# Shaping a minibinder against a Bacteroidota aldehyde-activating protein

The binder covers a stretch of β-strands and neighbouring loops on the aldehyde-activating protein from Bacteroidota, a surface where aromatic and aliphatic side chains lie among glutamates and arginines. It is an 81-residue minibinder that meets this surface with its third and fourth helices. All structures and binding outcomes described here are computed, and none has been measured.

Target sequence: MNLEKCKCQNLPIDYSNFDSENFVGIDKTNGRFGEVTIRHCKNCNSFWIRYFVEYESFSESGRWFTGIIKENDIKEITPENSVEYIRSLDWYFYGGSYFRTTGKKGHGRVRVDL

Starting binder sequence: MTKEEIIRILEAIEPHLSPEGKEILELLRQGRYEEALKAYRRMRQQVDEGGGYAFFASPTEIVGNFILFVLIRRLRRILDQ

Predicted starting complex, target first:
Amino acid sequence: MNLEKCKCQNLPIDYSNFDSENFVGIDKTNGRFGEVTIRHCKNCNSFWIRYFVEYESFSESGRWFTGIIKENDIKEITPENSVEYIRSLDWYFYGGSYFRTTGKKGHGRVRVDL
Amino acid sequence: MTKEEIIRILEAIEPHLSPEGKEILELLRQGRYEEALKAYRRMRQQVDEGGGYAFFASPTEIVGNFILFVLIRRLRRILDQ
Repeated sequence: MNLEKCKCQNLPIDYSNFDSENFVGIDKTNGRFGEVTIRHCKNCNSFWIRYFVEYESFSESGRWFTGIIKENDIKEITPENSVEYIRSLDWYFYGGSYFRTTGKKGHGRVRVDL
Repeated sequence: MTKEEIIRILEAIEPHLSPEGKEILELLRQGRYEEALKAYRRMRQQVDEGGGYAFFASPTEIVGNFILFVLIRRLRRILDQ
């Protein structure tokens, strides 16, 4: 059997599982202003990429995506490659007013554009 | 819009900010912009991933802090120029 998954993989996400945050930067691709961070889980030592975007002109446009960064990929993450990185994961969590959820598991297309 | 204008707007609505929003404003007043932005990101994550509007004590705090969220993202744009 594989190891039991960490509490940080439970929905809704418990922000207290994360003891540090590194701000990677802003993804300006296609005019987006996506905030990219990497968070560290104090329980299992996994690192999680997080992408957040919202559009001031549109109500309920806020959305976030987060997934576990594969070993050795942390230093390769940039604001501009972050969406494709998340898309390539077997799964990620997403939520926000745009999706009308505080968290769901997903895969594939990361819906960051209007 | 300028950094100074953002701070002045936040000062005008300070009574309507949550304690977390007031702390962010104080950091901005001290010119500690990156620390203010970090505090903003932490609060935004808590709201977005868990509490939603229930994170705030009142409708007034919801409105005030969402204005703060808009203004802080504008501040990030200014700082990235």

Each trial makes one or more mutations in the running best, which is replaced only when a variant ranks higher.

## The arginines of helices 3 and 4

Trial 1. What does R76I do, placing a branched hydrocarbon side chain on helix 4?

Result: The variant ranks higher and becomes the running best. Arg76 lies against the target's Phe23, Ile26 and Phe33, whereas Ile76 touches only Ile26. Nearby, binder Arg73 gains hydrogen bonds to the backbone of target Arg32 and Glu54. The hydrophobic patch may prefer an uncharged neighbour, although the benefit could also come from these new bonds.

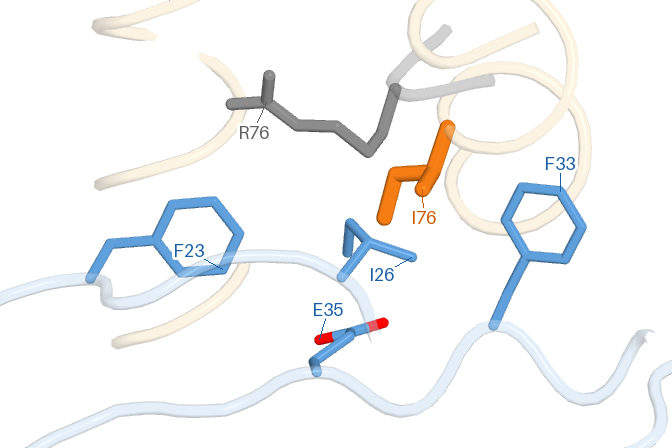
R76I beside target Phe23, Ile26 and Phe33, with the old side chain gray, the new one orange and target residues blue. These views use one predicted model apiece and draw its polar contacts as dashes; a bond that most other predictions lack is treated as absent in the text.

Trial 2. How does a similar exchange on helix 4, R73L, fare?

Result: It ranks far lower. Arg73 pairs with the target's Glu35 and Glu56 and hydrogen-bonds to the backbone of Arg32, Phe33 and Glu54. Leucine can do neither, which probably explains why the variant has no reliable placement on the target.

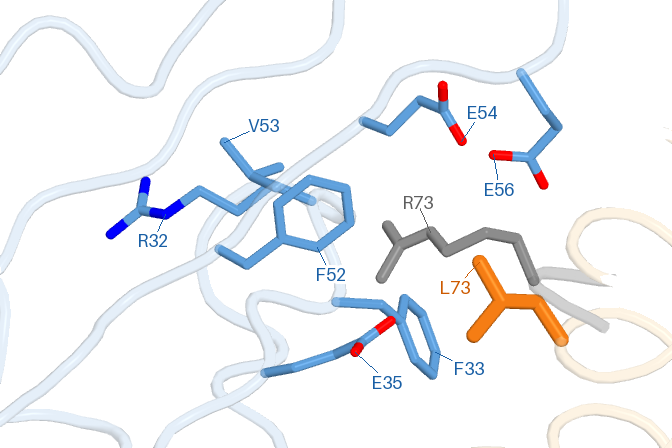
R73L, overlaid on the earlier pose, near target Arg32, Phe33, Glu35, Glu54 and Glu56.

Trial 3. What follows from R41K, which keeps a positive charge on helix 3?

Result: The predicted effect is strongly negative. Arg41 rests on target Phe23, and with lysine the binder's position becomes uncertain. Arginine's flat guanidinium group may suit the aromatic ring in a way that charge alone cannot.

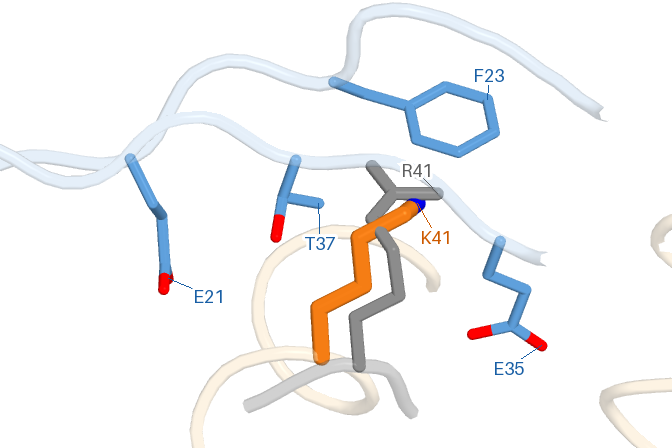
R41K with target Glu21, Phe23, Glu35 and Thr37.

## The end of helix 4

Trial 4. What happens when D80Y replaces an acid with an aromatic ring?

Result: The modelled interface improves, and D80Y is carried forward. Asp80 touches target Ile26 and makes a backbone hydrogen bond with Lys28. Tyr80 keeps both and also reaches the target's Phe23 and Phe33, plausibly covering the hydrophobic patch better than a short, charged side chain.

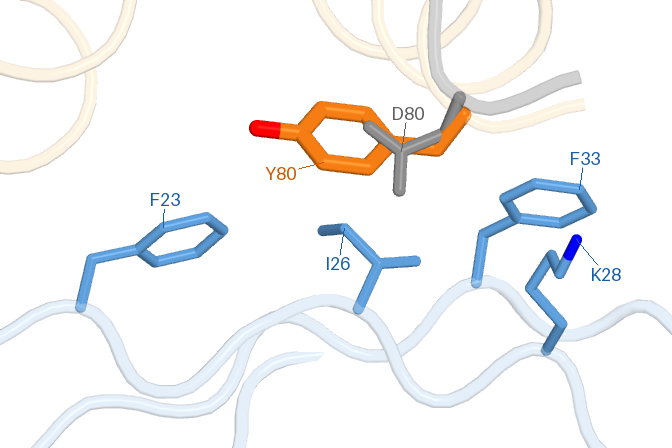
D80Y with target Phe23, Ile26, Lys28 and Phe33.

Trial 5. One turn back along the helix, how does R77K compare?

Result: It is predicted to be neutral, so Arg77 stays. Lysine loses arginine's hydrogen bonds to the backbone of target Gly31 and Glu54 but still touches Phe33 and pairs with Glu56. Those hydrogen bonds appear dispensable.

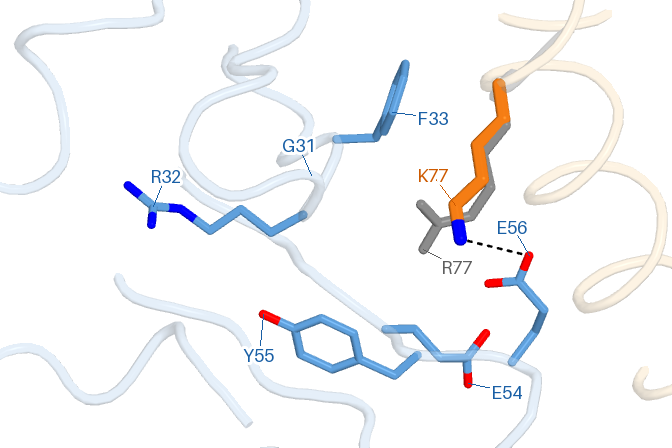
R77K with target Gly31, Phe33, Glu54 and Glu56.

## Helix 3 and the surface around target Arg50

Trial 6. What is the effect of D48Q, which removes a negative charge from helix 3?

Result: The ranking hardly moves, and Asp48 stays. Aspartate forms a salt bridge with target Arg50 and touches Trp64. Glutamine instead hydrogen-bonds to Arg50 and lies against the target's Phe52 and Tyr98, apparently an even trade.

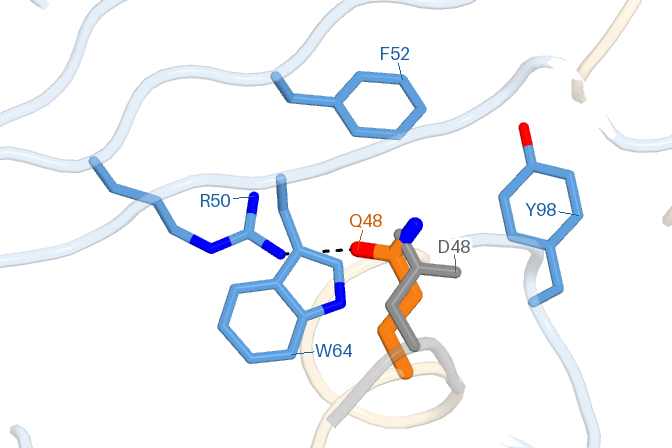
D48Q with target Arg50, Phe52, Trp64 and Tyr98.

Trial 7. How does R42K/Q45M/E49W, all on helix 3, turn out?

Result: It comes out ahead in the prediction, and all three mutations join the running best. Position 42 has no lasting target contact before or after. Met45 gives up glutamine's hydrogen bond to target Arg39 and lies against Tyr15, Arg39 and Arg50.

Trp49 forfeits glutamate's salt bridges to those arginines but spreads across the target's Ile13, Tyr15, Phe18, Arg50, Trp64 and Thr66, adding a hydrogen bond between its backbone and that of Tyr15. Burying the large ring is a likely source of the gain, though this trial cannot separate the three mutations.

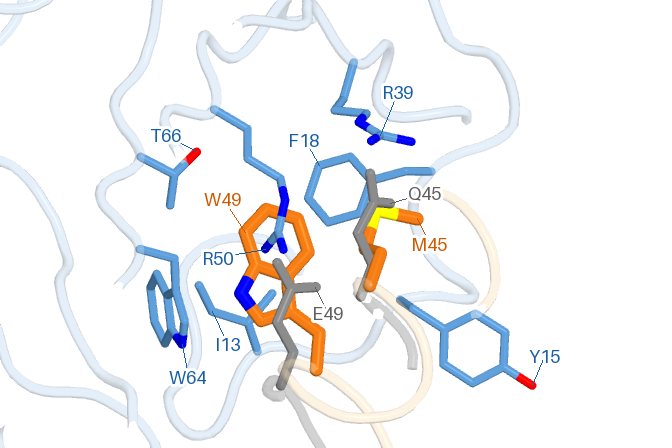
E49W and Q45M among target Ile13, Tyr15, Phe18, Arg39, Arg50 and Trp64.

## Helix 4 and the loops around target Phe33

Trial 8. What does the larger ring of Y80W do at the end of helix 4?

Result: The variant ranks about level, and Tyr80 remains. Tryptophan touches the same target residues, Phe23, Ile26 and Phe33, and keeps the backbone bond with Lys28. Either ring seems large enough for this patch.

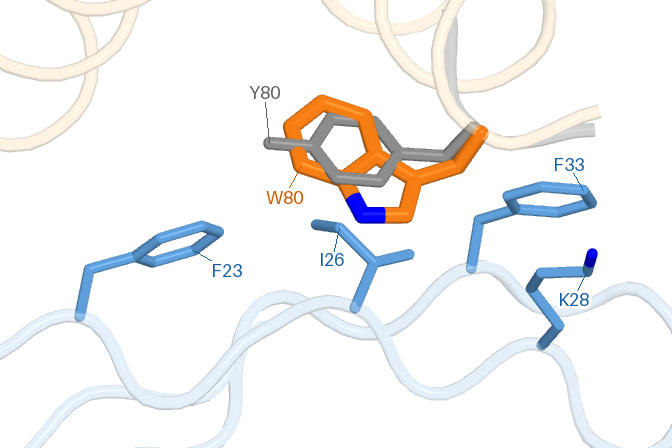
Y80W with target Phe23, Ile26, Lys28 and Phe33.

Trial 9. How does R73N, a shorter and uncharged polar residue on helix 4, fare?

Result: The modelled interface deteriorates sharply. Asn73 hydrogen-bonds to target Glu54 but lacks arginine's salt bridges to Glu35 and Glu56 and its bonds to the loop backbone. Binder Tyr40 also loses hold of target Glu35. Together with R73L, this suggests that the site needs arginine's reach, charge and hydrogen-bond donors.

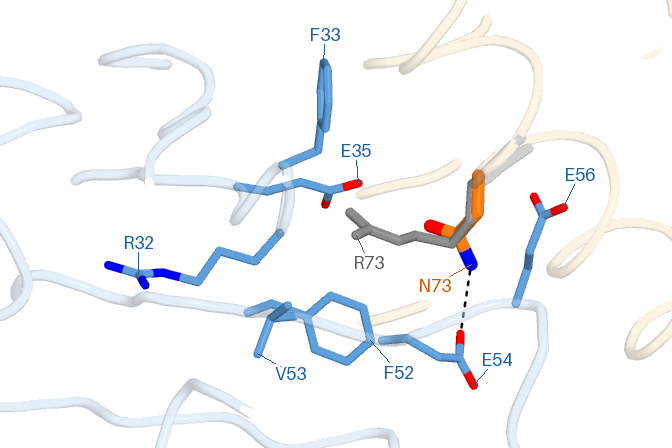
R73N with target Arg32, Phe33, Glu35, Glu54 and Glu56.

## Across both helices and the chain ends

Trial 10. What comes of W49E/I72K/R77K, spanning helices 3 and 4?

Result: It falls far behind in the prediction. The binder shifts, and Glu49 only grazes target Tyr15 and Thr102 in place of tryptophan's broad contact. Lys72 pairs with the target's Glu35 and Glu54, where isoleucine has no lasting partner, while Lys77 keeps Phe33 and Glu56. Since R77K alone is neutral in trial 5, suspicion falls on the missing ring, on Lys72 drawing the binder out of place, or on both.

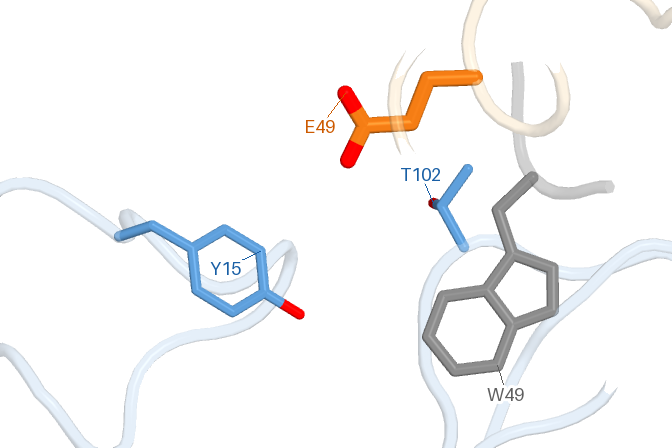
W49E near target Tyr15 and Thr102, with the old binder overlaid on the new pose.

Trial 11. What does Q81Y do at the binder's C-terminus?

Result: The predicted effect is negligible, and Gln81 stays. Both side chains merely brush target Lys28 and Phe33, so the ring probably has little surface to bury.

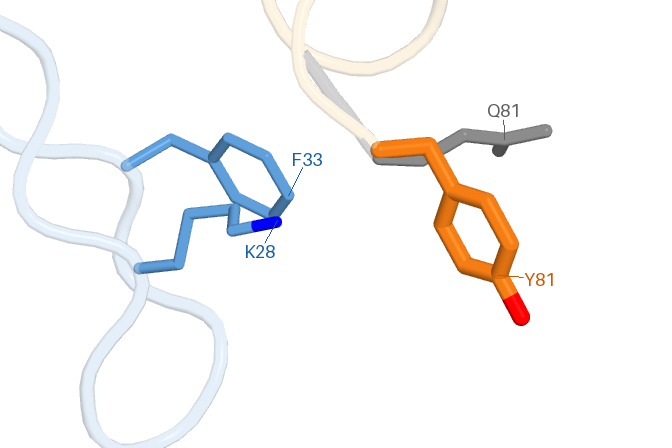
Q81Y with target Lys28 and Phe33.

Trial 12. How does Y40F/R41H/D48Y on helix 3 compare?

Result: It ranks far lower, and the model cannot place it with confidence. Phenylalanine lacks the hydroxyl with which Tyr40 can bond to target Glu35. Histidine is shorter than Arg41 and mostly uncharged, a poor replacement in its salt bridge with target Glu21. Tyr48 removes the charge that pairs with target Arg50. Any of these could contribute, and R41K already marks position 41 as sensitive.

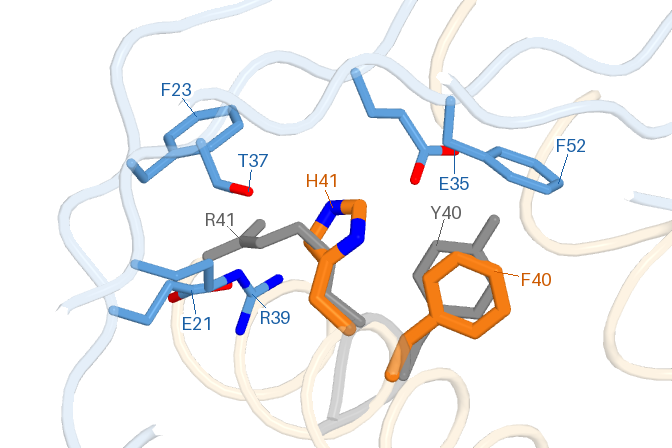
R41H and Y40F, overlaid on the earlier pose, near target Glu21, Phe23 and Glu35.

Trial 13. What happens with D48F/I76L/R77K, spread over both helices?

Result: The combination is predicted to be strongly deleterious. Leu76 keeps isoleucine's contacts with target Ile26, Phe33 and Glu35, and Lys77 behaves as in trial 5. Phe48, however, loses aspartate's hold on target Arg50 and Trp64 and finds no replacement. Binder Trp49 also parts from target Tyr15, and binder Arg41 loses its bridge to Glu21. The contacts point towards D48F, but it is not tested alone.

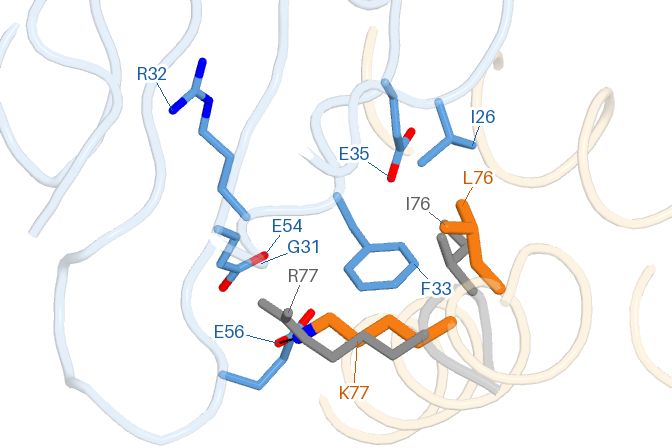
R77K and I76L with target Ile26, Phe33, Glu35 and Glu56.

Trial 14. What is the effect of Q46D, which adds an acid to helix 3?

Result: The variant ranks lower. Gln46 lies against target Tyr15, which aspartate scarcely reaches, and binder Met45 loses contact with target Arg50. A shorter, charged side chain probably covers the tyrosine ring less well.

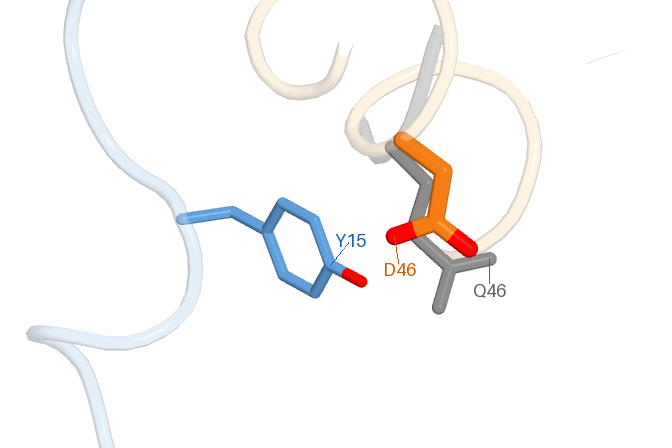
Q46D beside target Tyr15.

Trial 15. How does K3I, a hydrophobic substitution in helix 1, fare?

Result: It comes out level and is not kept. Neither lysine nor isoleucine makes a lasting target contact here. Binder Met45 trades target Arg50 for Phe18, with no evident consequence.

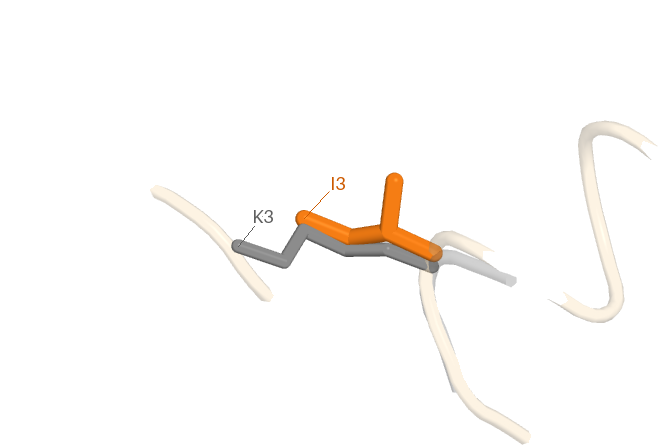
K3I, with no target residue near enough to be drawn.

## The loop around target Glu56

Trial 16. What does R77Y do, exchanging a charge on helix 4 for a ring?

Result: It is predicted to be neutral, and Arg77 stays. Tyrosine still touches target Phe33 but loses the salt bridge to Glu56 and the backbone bonds to Gly31 and Glu54. Binder Arg73 also loses target Glu56. The contacts do not explain why these losses cost so little.

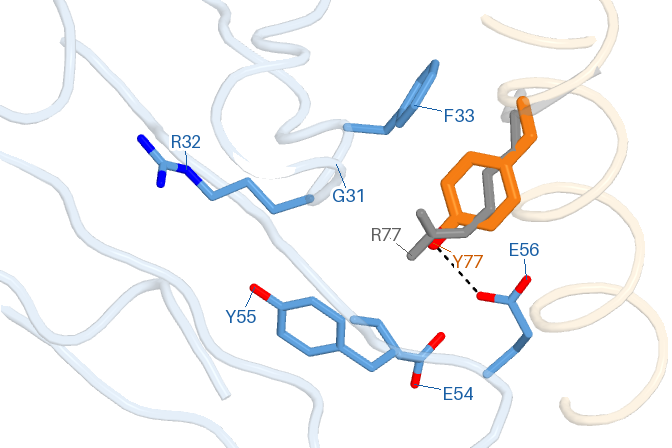
R77Y with target Gly31, Phe33, Glu54 and Glu56.

Trial 17. How does Q46R/V70R/R73L, on helices 3 and 4, turn out?

Result: The predicted effect is negative. Arg46 touches target Tyr15 as glutamine does. Arg70 keeps valine's contact with target Glu56, adding a salt bridge to Glu54 and bonds to the backbone of Tyr55, Glu56 and Phe58. Leu73 still touches the target's Glu54 and Glu56 but makes no polar bonds, and binder Tyr40 again loses Glu35. The drop is smaller than for R73L alone, so Arg70 may partly compensate, although the designs differ elsewhere too.

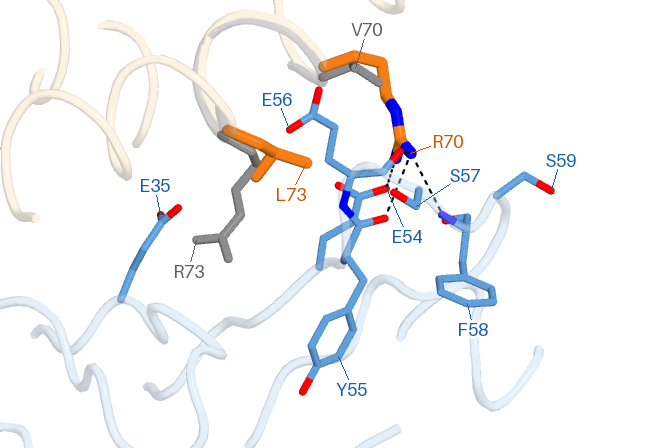
R73L and V70R with target Glu35, Glu54, Tyr55, Glu56 and Phe58.

## The whole interface

The best design is the one from trial 7. It carries R42K/Q45M/E49W/R76I/D80Y, ranks far higher than the start and has a confidently predicted interface.

Its sequence: MTKEEIIRILEAIEPHLSPEGKEILELLRQGRYEEALKAYRKMRMQVDWGGGYAFFASPTEIVGNFILFVLIRRLIRILYQ

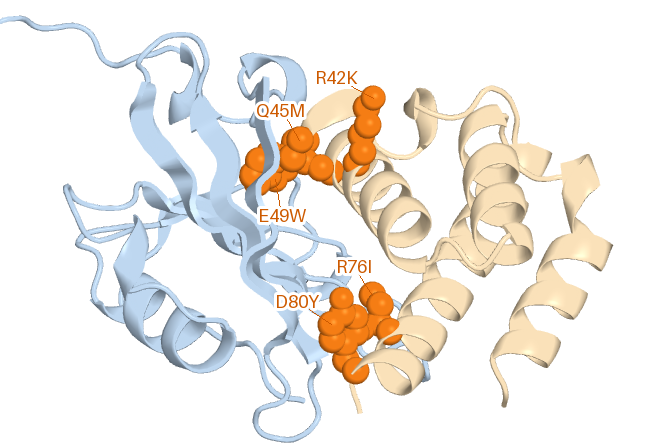
The whole complex, with the target pale blue, the binder pale orange and side chains that differ from the start as orange spheres.

The predictions favor a binder that covers two hydrophobic patches while keeping the polar contacts between them. At the target's Phe23, Ile26 and Phe33, they favor isoleucine at binder position 76 and tyrosine or tryptophan at 80. Around the target's Tyr15 and Trp64, they favor Trp49 with Met45, introduced together, and a side chain at 46 long enough to reach Tyr15.

Between the patches, they favor arginine at binder position 73, facing the target's glutamates and loop backbone, and at 41, facing Glu21 and Phe23. Binder Tyr40 and Arg44 also engage target glutamates, but neither is tested alone. Position 48 accepts aspartate or glutamine, 77 accepts arginine, lysine or tyrosine, and the mutations at 3 and 81 make little difference.

The predictions argue against replacing Arg73, exchanging Arg41 even for lysine, or putting aspartate at 46. With less certainty, because the mutations come in groups, they also disfavor an aromatic ring at 48 and a return to glutamate at 49 alongside lysine at 72.